# Side-chain replacements in a minibinder against a microsporidian Cdc37 protein

The target was the Cdc37 N-terminal domain-containing protein from Microsporidia.

Target sequence: MTSRCSGIDLSSDEEEAVHPNIDERSYREWKRRQREERRKGLERRLEEINSSKELSEELAEEKREIERILKPSYVCFETESFRTPSGDAEKDYIQELEYLIVHNELGDFIELMDRCKIDMEEFEFLVLHNLAEQIKEGNDAGGLILSKVSLYVKYALSHGKEFLLKLRAQLTNKERKRQFEEDCKKDFQETKQIFLEQFGP

Starting binder sequence: PNLSTAEIAAVARPVIAEVRKPDPDPDELIATLRRTREDFRRYYGGEPLPPGEAETSFIFVLKKRPRFRARAEEIKEALGLT

Co-folded model of the target and the binder:
Amino acid sequence: MTSRCSGIDLSSDEEEAVHPNIDERSYREWKRRQREERRKGLERRLEEINSSKELSEELAEEKREIERILKPSYVCFETESFRTPSGDAEKDYIQELEYLIVHNELGDFIELMDRCKIDMEEFEFLVLHNLAEQIKEGNDAGGLILSKVSLYVKYALSHGKEFLLKLRAQLTNKERKRQFEEDCKKDFQETKQIFLEQFGP
Amino acid sequence: PNLSTAEIAAVARPVIAEVRKPDPDPDELIATLRRTREDFRRYYGGEPLPPGEAETSFIFVLKKRPRFRARAEEIKEALGLT
Repeated sequence: MTSRCSGIDLSSDEEEAVHPNIDERSYREWKRRQREERRKGLERRLEEINSSKELSEELAEEKREIERILKPSYVCFETESFRTPSGDAEKDYIQELEYLIVHNELGDFIELMDRCKIDMEEFEFLVLHNLAEQIKEGNDAGGLILSKVSLYVKYALSHGKEFLLKLRAQLTNKERKRQFEEDCKKDFQETKQIFLEQFGP
Repeated sequence: PNLSTAEIAAVARPVIAEVRKPDPDPDELIATLRRTREDFRRYYGGEPLPPGEAETSFIFVLKKRPRFRARAEEIKEALGLT
């Protein structure tokens, strides 16, 4: 567990303890870079193991764990009892999510919907996955942003784009925006409660 | 890591499909989860579903269908989270 910003006992680097107190955009960019660096480190380690002439049981176990962490290959075949060889046809929305973590106003989301053909059902799951990761890391600021994005996706699915356009107009009013941000906090706390009740200490 | 929709959705796609039905049945969801997990094990040599994706699937079900909370322990078992 190397990328957490949980505060206590992270490291002797006091700058990491200060990161949660900096602006959210800078903190999210730092978190994304840390995840990317971890992935690249695992890829390098896997290459080292694959280049080894001897594969001990310990190295074999390490290799399997790294492959489990890195491998999207669960995708290759059947999602409904062997019917869909669909991995190659699927869109990868990680860039869209990374964009929305930084540019998380409703107008940004609407513009992204217009520009990209996003499967909102699958995107909702991706957003929730990353939200759960922020809860595990104790990153409430990141979690609130992802809850906001999750609400945009929920509204797109349940009420469509016309509702989003109306909501955008309403959010130009400061009081309506504050009320919406309170709704985002409530959604975040609901998700956090589910996670901690089922998977907490 | 930079998780793609493809990486996550392939694990969760049966969950999404069942939860999105007009009138989802928790017995059908549980059966589908068990079957999907067994198929995964078969393809990947006994490996369970990745824990992060299984946890997300669980939260997704409970958020999308709060009535399934009464069956939470069965759903966790079906996902391999027990």

All structures and binding effects described here came from computation, and experiments might show something different.

Trial 1. Replacement of A with Y at position 6, in the binder's first helix, was predicted to improve binding. The alanine had rested against target E90, whereas the tyrosine lay against target F125 and H129 in a shifted pose. Binder R69 also gained a salt bridge to target E190. Contact between aromatic rings may have supplied the advantage, and the variant became the parent sequence.

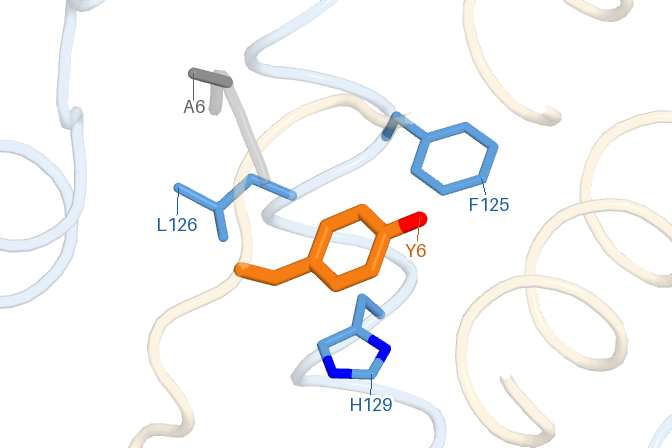
A to Y at position 6, with the old binder overlaid on the new pose, the old side chain gray, the new one orange, and target F125, L126 and H129 blue. Only one of the repeated predictions is pictured each time, with dashes for its possible hydrogen bonds; the text follows the consensus of the predictions, so the two can differ.

Trial 2. Together, I to K at position 16 and E to V at position 47 were expected to reduce affinity. In the first helix, I16 had fitted against target E121, E122 and F125. The lysine kept the F125 contact and paired with E122, but the binder sat differently. Loop position 47 had no lasting contact in either form. Lost nonpolar packing was a plausible cause, although the two effects could not be separated.

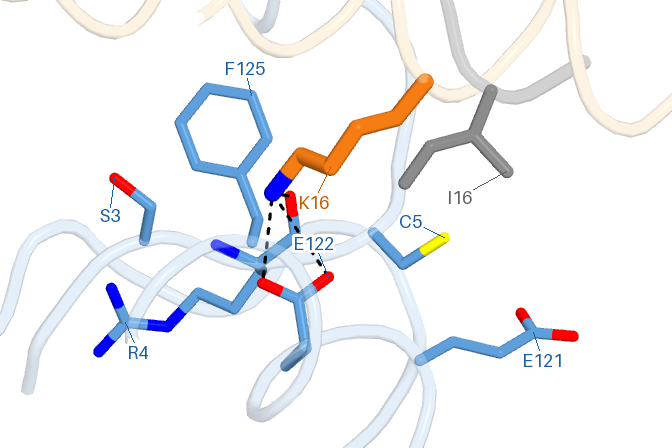
I to K at position 16, shown with target residues including E121, E122 and F125.

Trial 3. The pair R to L at position 13 and Y to D at position 43 was predicted to impair binding severely. Binder R13 had formed a salt bridge with target E122, and the uncharged leucine found no regular partner. In the second helix, Y43 had lacked a persistent contact, and the aspartate only grazed target R25 in a different pose. The missing salt bridge probably contributed, but neither replacement was tested alone.

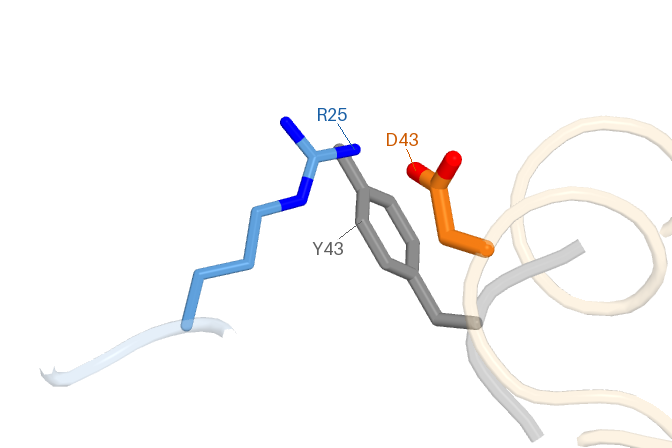
Y to D at position 43 near target R25, with the old binder overlaid on the new pose.

Trial 4. Changing I to Y at position 59 was predicted to diminish binding greatly. This third-helix isoleucine had nestled among target L128, I194 and F195. The variant could not be placed reliably on the target, so its contacts were unknown. The hydrophobic site probably lacked room for a long aromatic side chain with a polar tip.

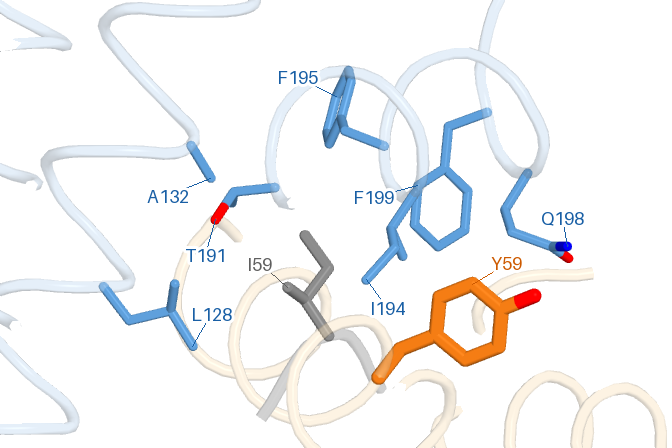
I to Y at position 59, superimposed on the parent pose among target residues including L128, I194 and F195.

Trial 5. With I to Y at position 16 and T to W at position 56, affinity was expected to be sharply reduced. Binder I16 had contacted target E121, E122 and F125. In the third helix, T56 had lain against target F125, L128 and H129, with a hydrogen bond to the histidine. No dependable pose emerged for the variant, and either larger ring might have crowded the interface.

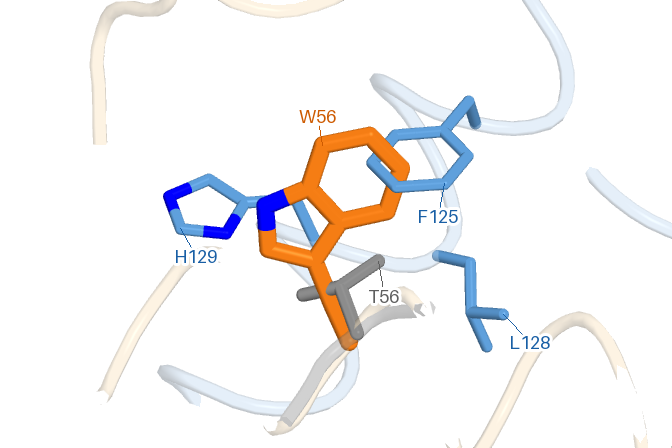
T to W at position 56, superimposed on the parent pose beside target F125, L128 and H129.

Trial 6. The replacement P to M at position 1 was predicted to impair binding. The proline at the binder's tip had touched target I101, Q134 and G142, while the methionine made no consistent contact and the pose moved. A compact, rigid ring may have settled against this surface more readily than a flexible chain.

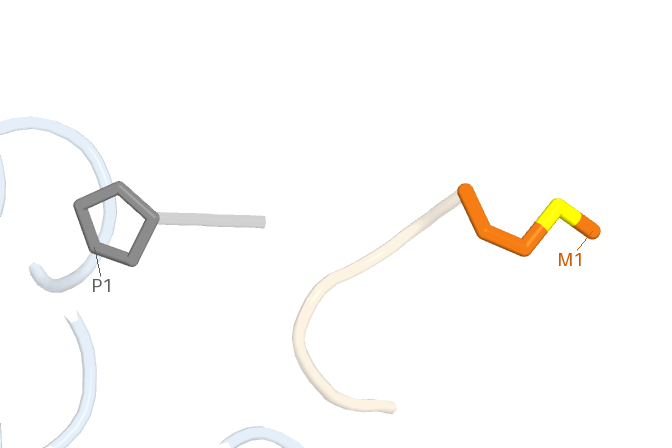
P to M at position 1, with the old binder overlaid on the new pose and no target residue near enough to draw.

Trial 7. Changing T to N at position 56 was expected to reduce affinity substantially. The asparagine formed hydrogen bonds to target H129, E133 and K136 and lay against H129 and A132, but gave up the threonine's contacts with target F125 and L128. As the binder shifted, its S57 left target F125 and its I59 left target L128. The added hydrogen bonds apparently could not repay the lost packing, to which threonine's methyl group was well suited.

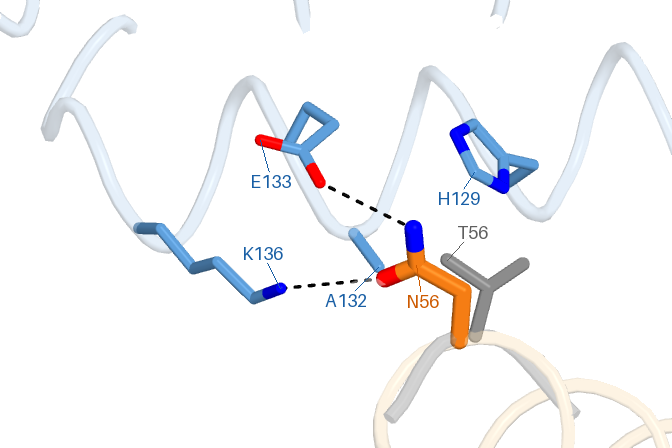
T to N at position 56 with target H129, A132, E133 and K136, the old binder overlaid on the new pose.

Trial 8. Binding was predicted to diminish with R to T at position 13. The short, neutral threonine lost the salt bridge to target E122 and held no other contact. In the altered pose, binder I16 parted from target E121, while binder R20 gained a salt bridge to target E124. That new pair seemed insufficient to replace a long, positive side chain at position 13.

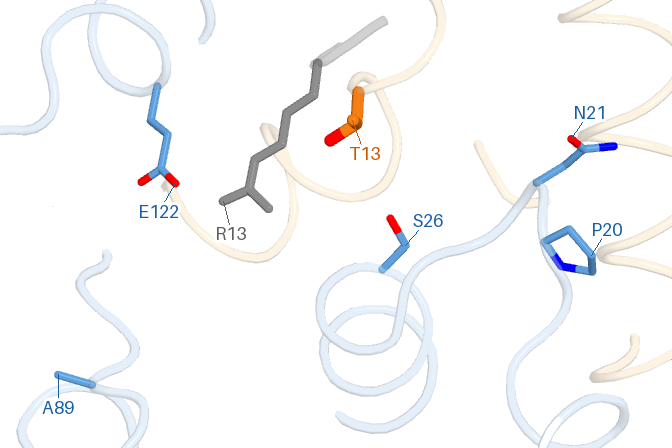
R to T at position 13, shown with target P20, N21, S26, A89 and E122.

Trial 9. The combination of Y to A at position 6 and G to S at position 52 was predicted to boost binding greatly. Position 6 exchanged its packing against target F125 and H129 for a light touch on E90. In the third helix, G52 had skimmed target H129, and the serine also brushed E133 and K136. The pose shifted, bringing binder T5 against target L126 and separating binder R69 from target E190. This variant became the parent sequence. It differed from the starting design only by S52, which pointed to the serine as the source of the gain. Such faint contacts explained little, but replacing a flexible glycine may have steadied the helix.

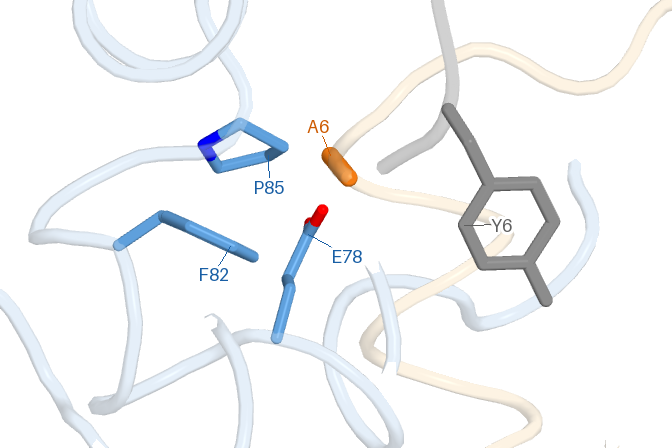
Y to A at position 6 with target E78, F82 and P85, the old binder overlaid on the new pose.

Trial 10. A charge reversal, K to E at position 63, was predicted to impair binding heavily. The third-helix lysine had formed a salt bridge with target D187 and had both touched and hydrogen-bonded to target T191. The glutamate paired instead with target K154, and the displaced binder brought its Y44 against target R35. The original site appeared to favor a positive hydrogen-bond donor, and D187 would tend to repel an acid.

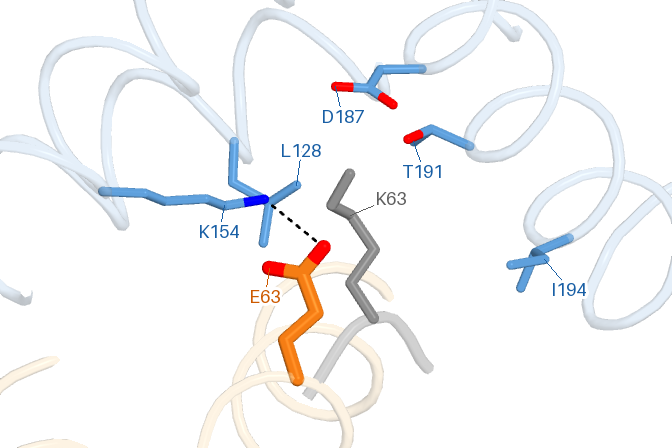
K to E at position 63, shown with target L128, K154, D187, T191 and I194.

Trial 11. Introducing Y to F at position 43 with T to Q at position 56 was expected to reduce affinity greatly. Position 43 went from resting on target P72 to grazing I69. The glutamine hydrogen-bonded to target H129 and E133 and lay near A132, abandoning F125 and L128. The shifted binder gained some packing elsewhere, but its I16 and R20 lost their contacts with target E121. The resemblance to trial 7 suggested position 56 as the main cause, without establishing it.

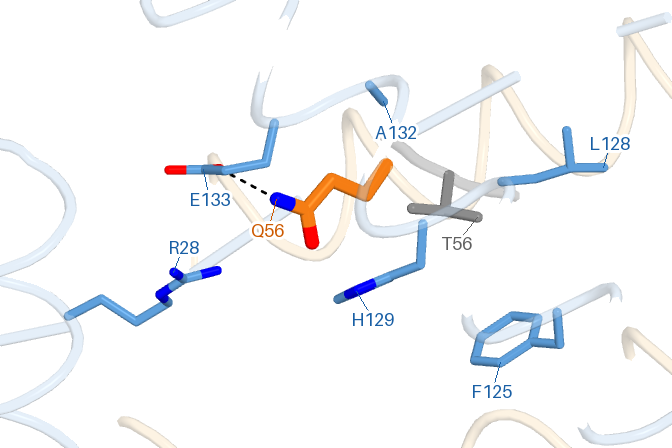
T to Q at position 56, shown with target residues including F125, L128, H129, A132 and E133.

Trial 12. The replacement F to G at position 60 was predicted to diminish binding severely. From the third helix, the phenylalanine had covered target E124, F125 and L128, and without it the binder's placement was uncertain. Glycine removed a broad nonpolar surface and may also have loosened the helix.

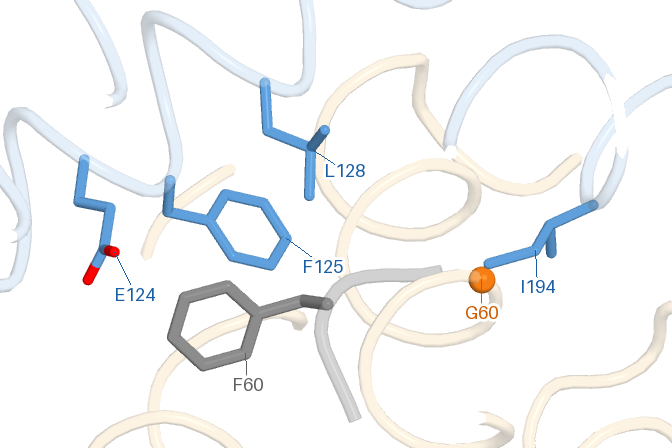
F to G at position 60, superimposed on the parent pose beside target E124, F125, L128 and I194.

Trial 13. Changing E to V at position 53 was expected to enhance affinity. The third-helix glutamate had hydrogen-bonded to target H129, whereas the valine only brushed F125 and H129. In the adjusted pose, binder S52 hydrogen-bonded to that histidine. Binder E7 and A9 gained contacts with target F82 and L126, respectively, and binder R13 added a salt bridge to target E90. The benefit may therefore have come more from better seating of the first helix than from valine's own contacts. This variant became the parent sequence.

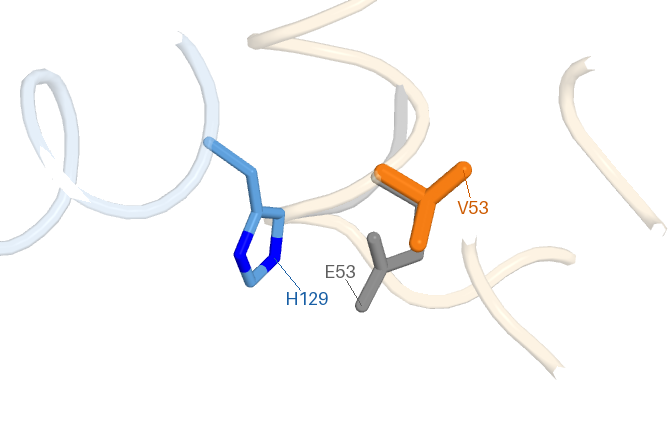
E to V at position 53 near target H129, with the old binder overlaid on the new pose.

Trial 14. With R to K at position 13, predicted binding was essentially unchanged. The lysine kept the salt bridges to target E90 and E122, though not arginine's packing against E122, and binder V11 gained a contact with target Y74. Taken with trial 8, this suggested that positive charge and reach mattered more than the particular basic group. The parent sequence retained R13.

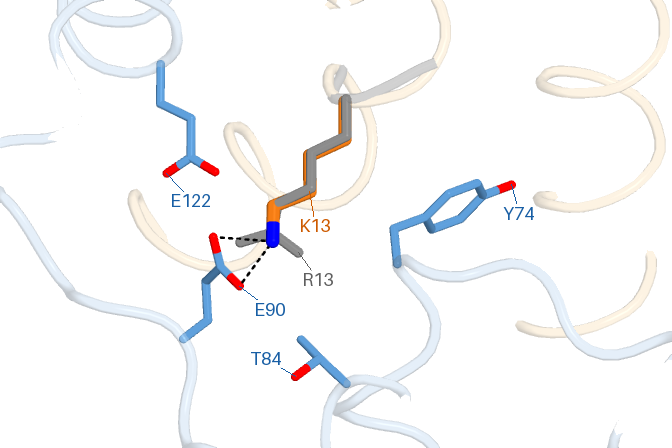
R to K at position 13, shown with target Y74, T84, E90 and E122.

Trial 15. The replacement Y to M at position 43 was expected to leave affinity about the same. The tyrosine had spread across target K71, P72, V75 and F77, while the methionine met C76 and F77. The pose moved, and binder E7, R13 and P14 lost their respective contacts with target F82, E90 and Y74. These contacts with target loops seemed dispensable or replaceable, and the variant was not carried forward.

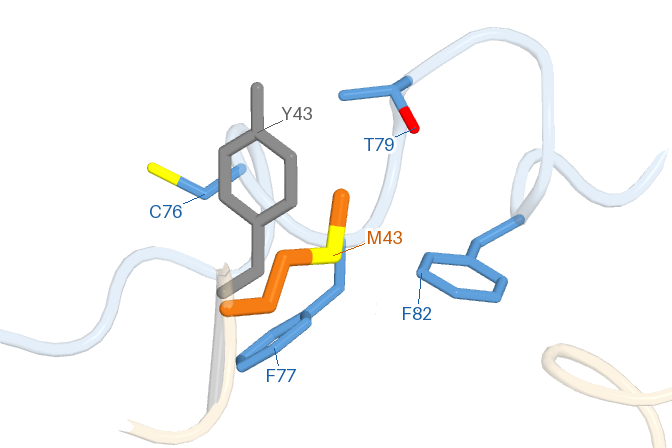
Y to M at position 43 with target C76, F77, T79 and F82, the old binder overlaid on the new pose.

Trial 16. Changing Y to Q at position 43 was predicted to have little effect on binding. The glutamine kept none of the tyrosine's contacts. In the shifted pose, binder P14 left target Y74 and binder E28 lost its salt bridge to target R35, while binder D27 moved away from the like-charged target E29. Relief of that repulsion may have offset the losses, or this region may simply have contributed little. The parent sequence kept Y43.

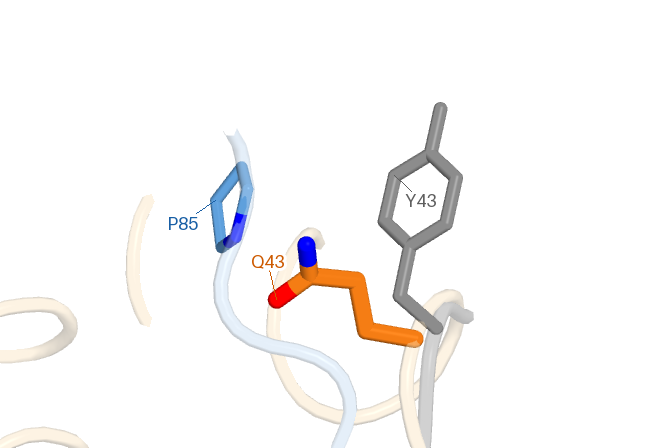
Y to Q at position 43 near target P85, with the old binder overlaid on the new pose.

Trial 17. Expected affinity stayed about level with L to F at position 62. The third-helix leucine had touched target I194, and the phenylalanine reached Q198 as well. Binder K76 gained packing against target Q198 and a hydrogen bond to its backbone, while binder E7 left target F82. The site apparently accepted a larger hydrophobic group without rewarding it, and L62 was retained.

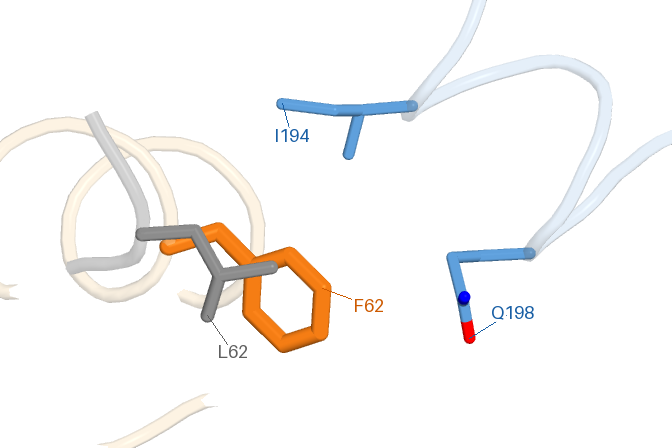
L to F at position 62, shown with target I194 and Q198.

The best design overall came from trial 13. It carried G to S at position 52 and E to V at position 53, which together were predicted to improve binding greatly over the starting design.

Final binder sequence: PNLSTAEIAAVARPVIAEVRKPDPDPDELIATLRRTREDFRRYYGGEPLPPSVAETSFIFVLKKRPRFRARAEEIKEALGLT

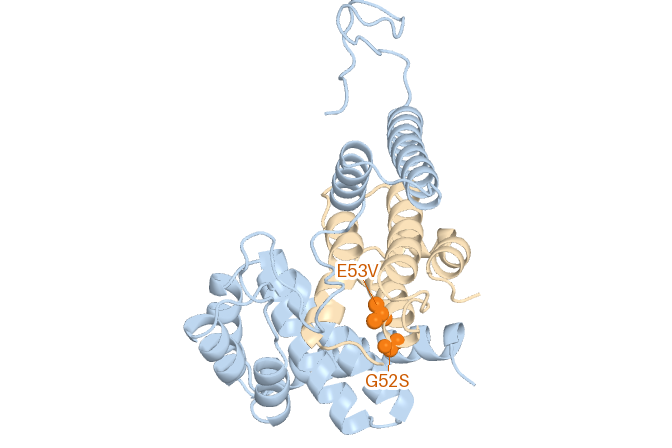
The final complex, with the target pale blue, the binder pale orange, and the side chains that differ from the start as orange spheres.

The predictions favored a binder whose third helix fitted closely against target F125, L128, H129, I194, F195 and F199. This called for a compact threonine at binder position 56, a branched aliphatic residue at 59 and a phenyl ring at 60, with serine preferred to glycine at 52 and valine to glutamate at 53. In the binder's first helix, I8, A9, A12 and I16 extended the packing around target F125 and L126. Long, positive side chains were favored beside this core: arginine or lysine at binder position 13 for target E90 and E122, and lysine at 63 for target D187 and T191.

Binder position 43 tolerated methionine or glutamine, and position 62 tolerated phenylalanine. The predictions disfavored larger polar residues at 56, tyrosine at 59, glycine at 60, methionine in place of the terminal proline, loss of charge at 13 and charge reversal at 63. New hydrogen bonds and salt bridges brought no predicted advantage when they came at the expense of the central packing or its flanking charge pairs.